# Mutating a helical minibinder against TusC

The target was TusC, a sulfurtransferase complex subunit from Thiopseudomonas alkaliphila.

Target sequence: MQKKLLLIAKSAPWSSLNARELLDIALSGGAFELPISLLFMGDGVLQPLAQQQPTVLEQKNLSANLQALPLFEIDAVYVSADCLAKRGQLETERVIAATVVDTQQISQLLANHDQVIVL

Starting minibinder, 94 residues: SELRRNAEKLKRYFEKLEAGKLTRSEAVDVLFTLAQINYDVDSEEIKEAIAALIKRGRKSIKKGTINKDKKVFKLFKRIVGMVEEYVKEVEANN

Predicted starting complex, target first:
């Protein structure tokens, strides 16, 4: 049975803990051997949304890193419905595919992964 | 342009690979540079080559064999050439 890693991204897109940090973790020696799922929660739900950076260049860099997730074998991407709704963003266009998940589904994600890293 | 700067950066890293002097941290930066170029180009041929190099490069970084991996070398060389030509075509049309 292969162990699985869940990354939980809670930081806003304008913070230093954004999609680049997710990719850096995916490149660490231990993470290469684990399937990785990514869950956006809290202010992190803003990261996959369109037009969340103050400049076109900053938004482009974030979008490029997020769209690179499948190239780094991070294909299972989730976003908290409750955190989106609290921020009025349930209908906002996303720059990557992500599965919207409720509280019960988040509990299942936590139960189904052997390691969890919160960013 | 940012695409031209990333193409030049990629070429400089390839020169280090040719010399057998690409460090692990530089190899990681190659993969991130490739991700930026992948976003900027409209060529499926270039996108497919980038995907192949990222996949092989991740394995080679893990094994510590980046400067000895002939497949990485061939893919990297090809991509540098394709990206240089792509940039020239884009700039010539503007």
């Amino acid at each position: 049975m292969q162990k699985k890693l869940l990354l939980i991204a809670k930081s806003a897109p304008w913070s230093s803990l954004n999609a680049r940090e997710l990719l850096d973790i995916a490149l660490s020696g231990g993470a290469f051997e684990l399937p990785i799922s990514l869950l956006f929660m809290g202010d992190g739900v803003l990261q996959p949304l369109a037009q969340q950076q103050p400049t076109v260049l900053e938004q482009k860099n974030l979008s490029a890193n997020l769209q690179a997730l499948p190239l780094f074998e991070i294909d299972a991407v989730y976003v908290s419905a409750d955190c989106l709704a609290k921020r009025g963003q349930l209908e906002t266009e996303r720059v990557i595919a992500a599965t919207v998940v409720d509280t019960q589904q988040i509990s299942q994600l936590l139960a189904n992964h052997d390691q969890v890293i919160v960013l | 342009s940012e695409l031209r700067r990333n193409a030049e950066k990629l070429k400089r890293y390839f020169e280090k690979l040719e010399a057998g002097k690409l460090t692990r941290s530089e190899a990681v930066d190659v993969l991130f540079t490739l991700a930026q170029i992948n976003y900027d180009v409209d060529s499926e041929e270039i996108k497919e080559a980038i995907a192949a190099l990222i996949k092989r490069g991740r394995k080679s970084i893990k094994k510590g064999t980046i400067n000895k991996d002939k497949k990485v070398f061939k893919l990297f060389k090809r991509i540098v050439g394709m990206v240089e030509e792509y940039v020239k075509e884009v700039e010539a049309n503007n």

The site was mostly helical. Target L27, A31, F32, L71 and F72 offered nonpolar surface, accompanied by acidic D24, E33 and E73 and a largely polar stretch from K60 to Q67. The binder faced it mainly with helices 2 and 3. All structures and binding changes described here were computed, and none was measured.

## R24Q and N38H

The variant combining R24Q and N38H was expected to be a stronger binder than the starting design. Both sites lay in binder helix 2. Position 24 stayed peripheral, grazing target F32 instead of L27, while H38 rested against target L71 as the asparagine had. Binder V28 also picked up target A31. A histidine ring may cover leucine better, but neither mutation was tested alone. This variant became the current lead.

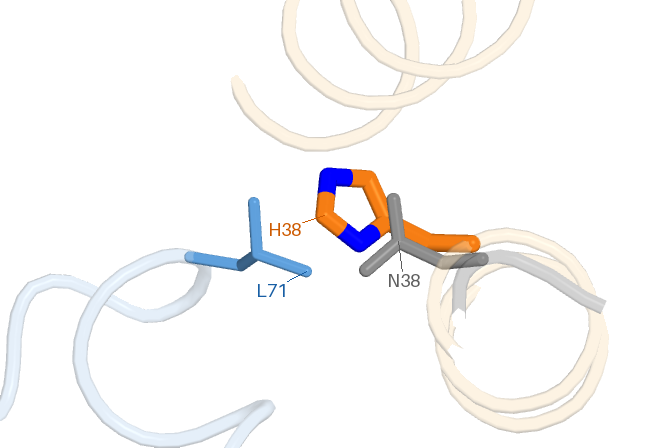
N38H beside target L71, with the old side chain in gray, the new one in orange and target residues in blue. Each close-up shows one of several predicted models, with close polar atoms joined by dashes; some don't hold up in repeat predictions, and the text doesn't count them.

## D40T

D40T was predicted to be deleterious. In the current lead, this helix 2 aspartate only brushed target K60, and threonine kept no persistent contact. Binder K59 gained a backbone hydrogen bond to target E33, but binder Y39 lost S63 and I54 lost F72. Even a loosely placed negative charge near K60 may have helped seat the helix.

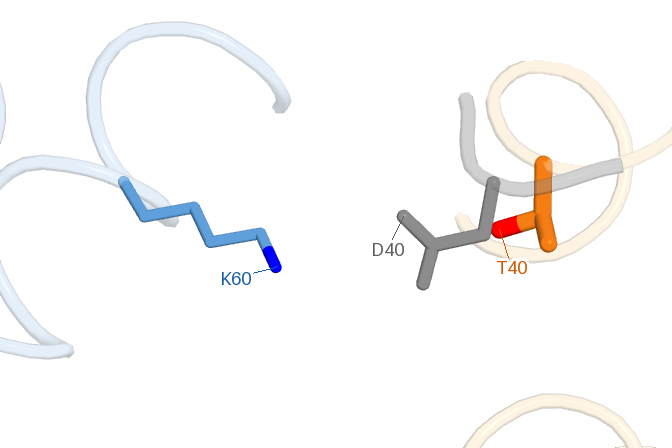
D40T shown with target K60.

## Q36E

Predicted binding was essentially unchanged by Q36E. The helix 2 glutamine had skimmed target N61, A64 and N65, whereas glutamate made no lasting contact. Those glancing interactions apparently contributed little, and the mutation was not kept.

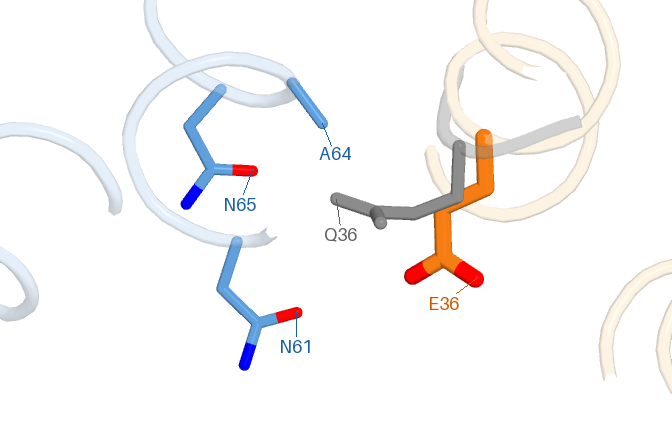
Q36E shown with target N61, A64 and N65.

## R58K

With R58K, predicted binding was much weaker. From helix 3, arginine had hydrogen-bonded to the backbone of target G30 and F72, lain against A31, E33, F72 and E73, and formed a salt bridge with E73. Lysine preserved the salt bridge but lost the backbone bonds and lay against target L27 and F32 instead. Helix 2 contacts changed too, with binder V28 losing target A31 and F32, and binder D29 pairing with R20. The branched guanidinium probably fixed the binder's position in a way a single amino group could not.

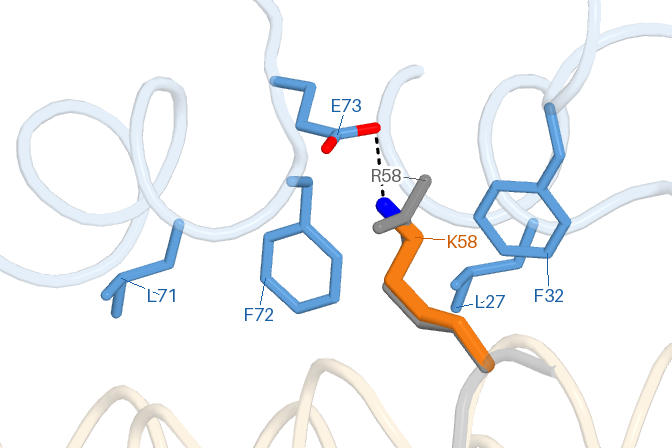
R58K with target L27, F32, L71, F72 and E73, the old binder superposed on the new pose.

## Y39W

Y39W was predicted to be strongly deleterious. The helix 2 tyrosine had stretched across target K60, S63, A64 and Q67 and hydrogen-bonded to S63. Tryptophan retained the packing with S63, A64 and Q67 but gave up K60 and the hydrogen bond. This polar surface seemed to suit the shape and hydroxyl of tyrosine better than a larger ring.

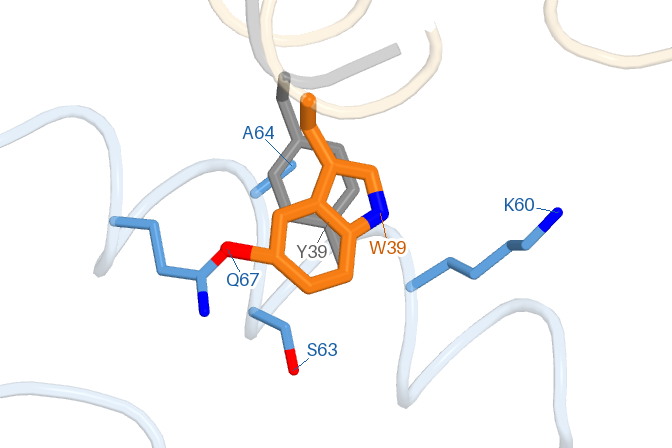
Y39W shown with target K60, S63, A64 and Q67.

## F32Y and A51M

The variant carrying F32Y and A51M was expected to be a far weaker binder. Binder F32, in helix 2, had contacted target L27, S28 and F72, while A51, in helix 3, sat just within reach of L71. The mutant could not be placed reliably on the target, leaving no new contacts to interpret. Both mutations added bulk, so crowding at either site was plausible.

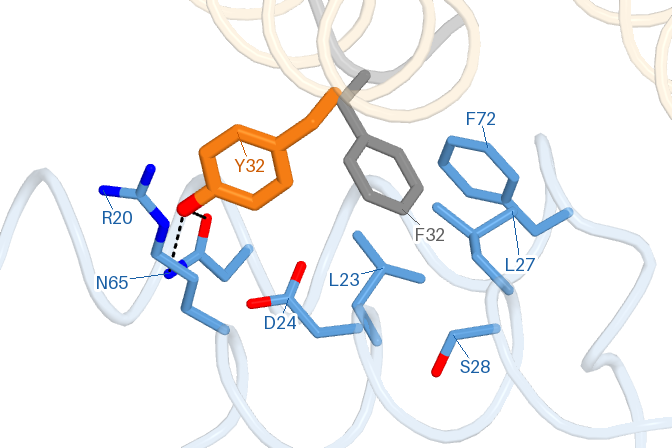
Binder F32Y shown with target R20, L23, D24, L27, S28, N65 and F72.

## F32K

F32K was predicted to be highly beneficial. Lysine gave up the phenylalanine's contact with target F72 but stayed against L27, while forming a salt bridge with D24 and a hydrogen bond to S28. Binder V28 also gained contact with target S28. Lysine plausibly matched this boundary between nonpolar and polar surface, its methylenes covering the leucine and its amino group reaching partners that phenylalanine could not bond with. This variant became the current lead.

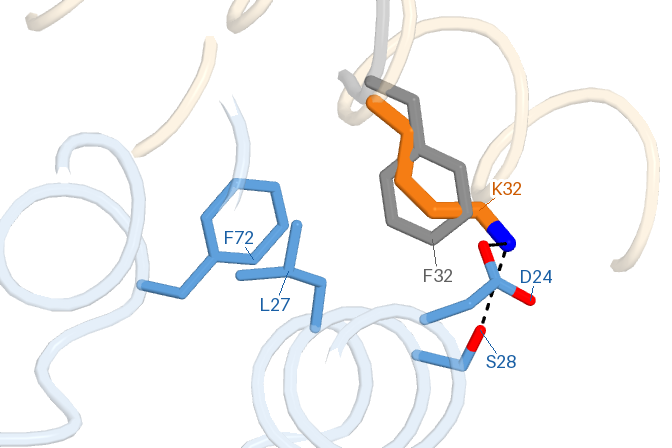
Binder F32K shown with target D24, L27, S28 and F72.

## F73Y and K88A

Together, F73Y and K88A were predicted to be neutral. Both positions lay in binder helix 4 and had no sustained target contact before or after mutation, consistent with the lack of effect. Neither change was retained.

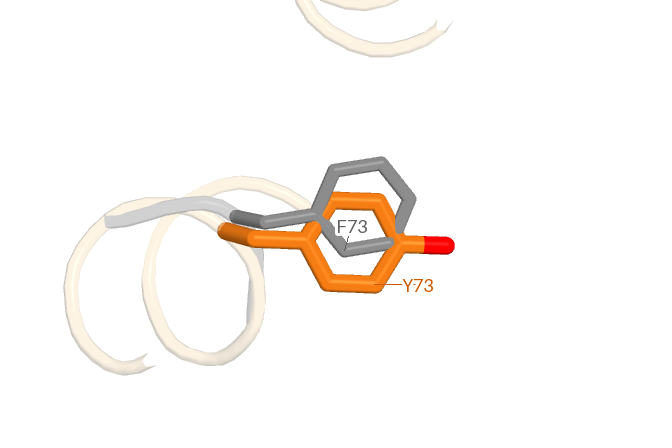
Binder F73Y, with no target residue near enough to draw.

## K32M and K62W

Predicted binding became much weaker with K32M and K62W. Methionine lay against target R20, L23 and D24 but could not reproduce the D24 salt bridge or S28 hydrogen bond. In helix 3, tryptophan traded the salt bridge with target E33 for packing against G29 and F32 and a hydrogen bond to the G29 backbone. The binder shifted, and its V28 moved from target S28, A31 and F32 to L27. New nonpolar contacts apparently failed to compensate for the lost charge pairs, though the two mutations' shares could not be separated.

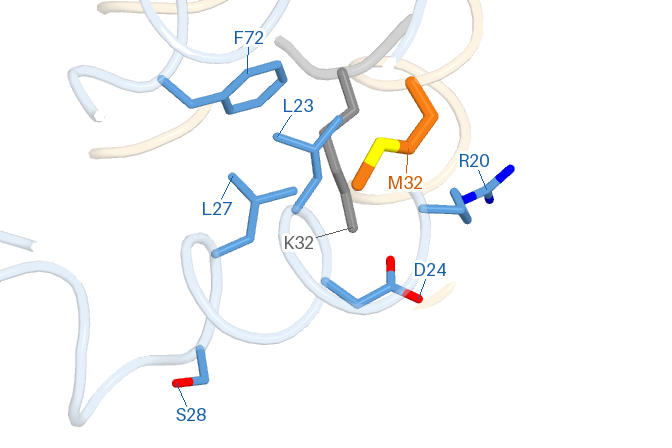
K32M shown with target R20, L23, D24, L27, S28 and F72.

## K70P

K70P left predicted binding about the same. Neither lysine nor proline at this helix 4 position engaged the target, although binder K32 exchanged some packing with D24 for packing with S28. Proline can disrupt helices, but any such cost was not evident here. The current lead stood.

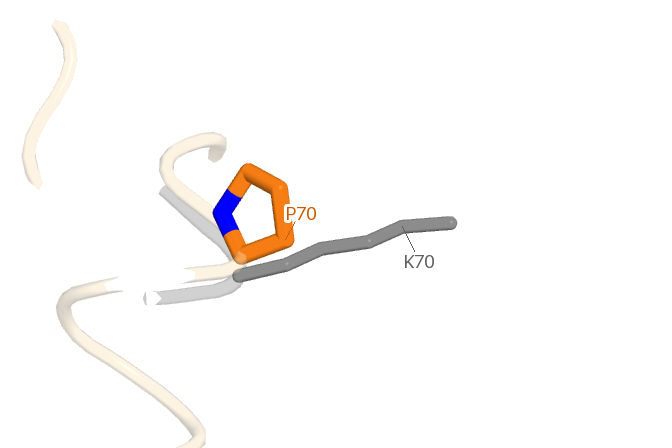
K70P, with no target residue within drawing range.

## L31S and A51F

Pairing L31S with A51F was predicted to be severely deleterious. Binder L31, in helix 2, had covered target A31 and F72, and A51 had lightly touched L71. No dependable binding arrangement emerged for the mutant. Serine may have removed needed hydrophobic contact, or phenylalanine may have crowded L71. Both enlargements of A51 had now accompanied an uncertain placement, though always alongside another mutation.

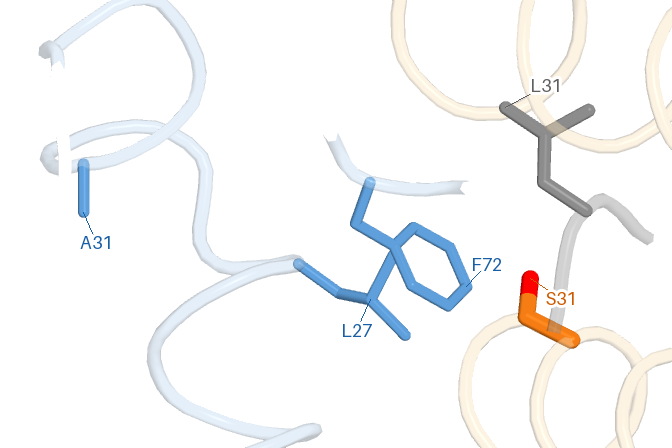
L31S shown with target L27, A31 and F72.

## E2R and Y39R

The E2R and Y39R variant was expected to be a weaker binder. Position 2, in helix 1, remained marginal, brushing target N61 instead of L57. R39 contacted A64 and hydrogen-bonded to its backbone, but lost the tyrosine's reach over K60, S63 and Q67. The salt bridge between binder D40 and target K60, present in the current lead, also disappeared. Reduced coverage and added positive charge near K60 could both have contributed.

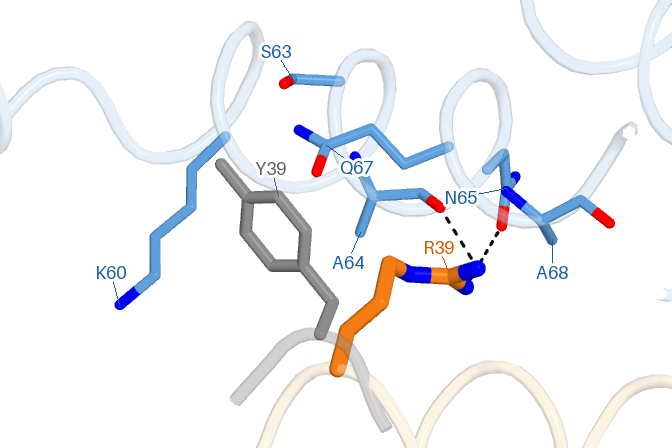
Y39R shown with target K60, S63, A64, N65, Q67 and A68.

## R58K in the K32 background

When R58K was made in the lead carrying K32, predicted binding was weaker. This time lysine stayed against target A31, E33 and F72 and again kept the E73 salt bridge, but the hydrogen bonds to the G30 and F72 backbone were lost. Their loss in both backgrounds suggested that arginine supplied specific bonding geometry as well as charge.

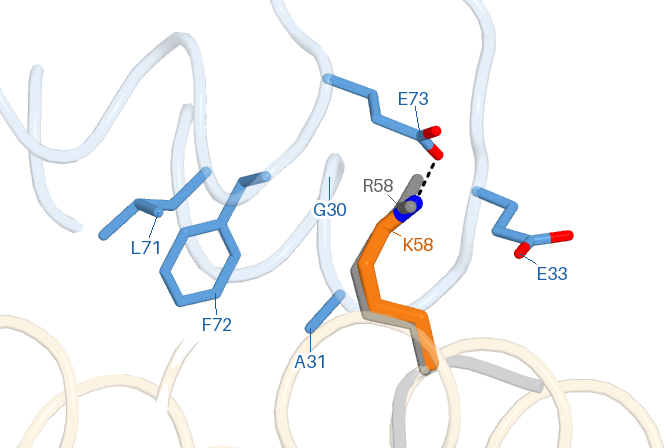
R58K shown with target G30, A31, E33, L71, F72 and E73.

## V28I and K59I

V28I with K59I was predicted to be deleterious. In helix 2, isoleucine kept the valine's contacts with target S28 and A31 but lost F32, and binder K32 no longer nestled against D24. In helix 3, K59 had only skirted target E33, and I59 made a backbone hydrogen bond to it. A poorer fit at position 28 or the loss of positive charge near E33 could have been responsible.

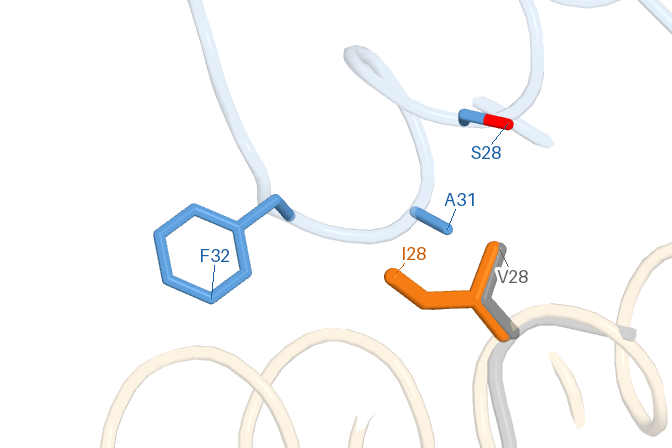
V28I shown with target S28, A31 and F32.

## R58A and K62A

The double mutant R58A and K62A was expected to be a much weaker binder. It removed the helix 3 side chains that paired with target E73 and E33, along with the arginine's bonds to the target backbone. Its position on the target could not be established with confidence. This fitted an anchoring role for the pair, without revealing how much K62 contributed.

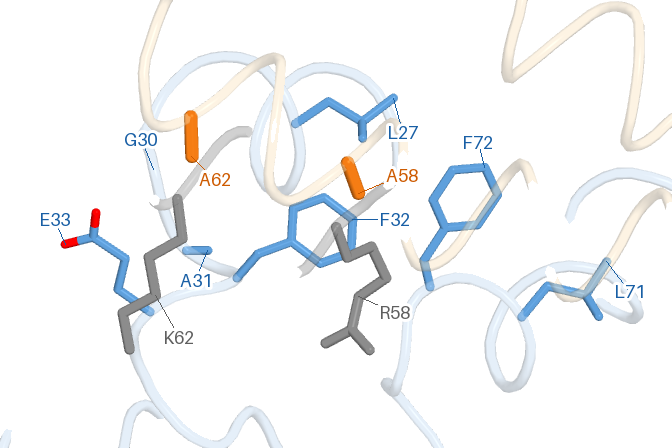
R58A and K62A shown with target L27, G30, A31, F32, E33, L71 and F72.

## V28L and I54L

Predicted binding fell sharply with V28L and I54L. Leucine at position 28 contacted target L27 and F32, abandoning S28 and A31, while L54 in helix 3 met L71 and F72 just as isoleucine had. Binder K32 lost its bond to S28 and came near the like-charged target R20, and binder R58 lost its G30 bond and A31 contact. The larger side chain at 28 may have displaced these anchors, although I54L could not be ruled out.

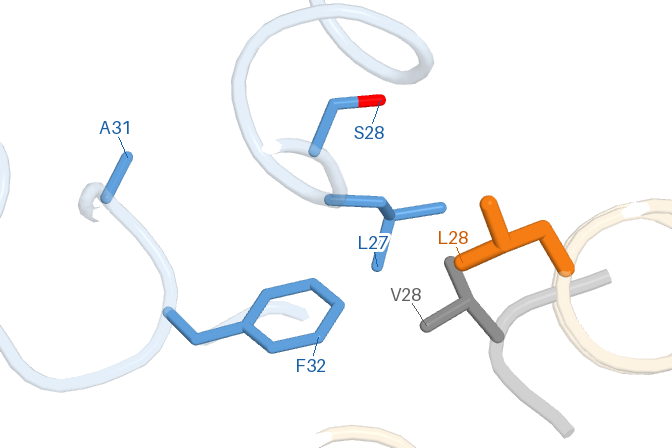
V28L shown with target L27, S28, A31 and F32.

## The final design

The best design overall carried R24Q, N38H and F32K. Its interface was modelled with confidence, and it was expected to be a much stronger binder than the starting design.

Final sequence: SELRRNAEKLKRYFEKLEAGKLTQSEAVDVLKTLAQIHYDVDSEEIKEAIAALIKRGRKSIKKGTINKDKKVFKLFKRIVGMVEEYVKEVEANN

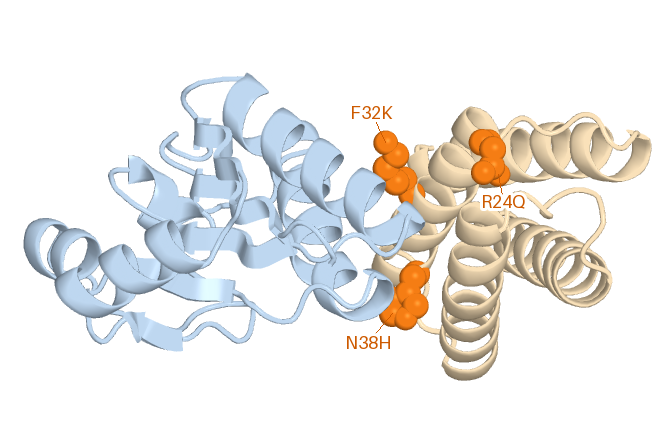
The final complex, with the target in pale blue, the binder in pale orange and side chains differing from the start as orange spheres.

## What TusC wants from a binder

The predictions favored a nonpolar contact surface held in place by specific polar side chains. The clearest preferences were binder lysine at 32 for target D24 and S28, arginine at 58 for E73 and the G30 and F72 backbone, and tyrosine at 39 across K60 to Q67. Aspartate at 40 suited target K60, and lysine at 62 paired with E33, though it was never mutated alone.

Binder V28, L31, I54 and I61 supplied aliphatic cover for target A31, F32, L71 and F72, with H38 also against L71. The predictions argued against swapping arginine for lysine at 58, enlarging the ring at 39 or removing the charges that met the target's acids. Paired mutations also cautioned, less conclusively, against added bulk at 28 or 51 and a small polar residue at 31. The changes tried at 36 and in helix 4 made little predicted difference.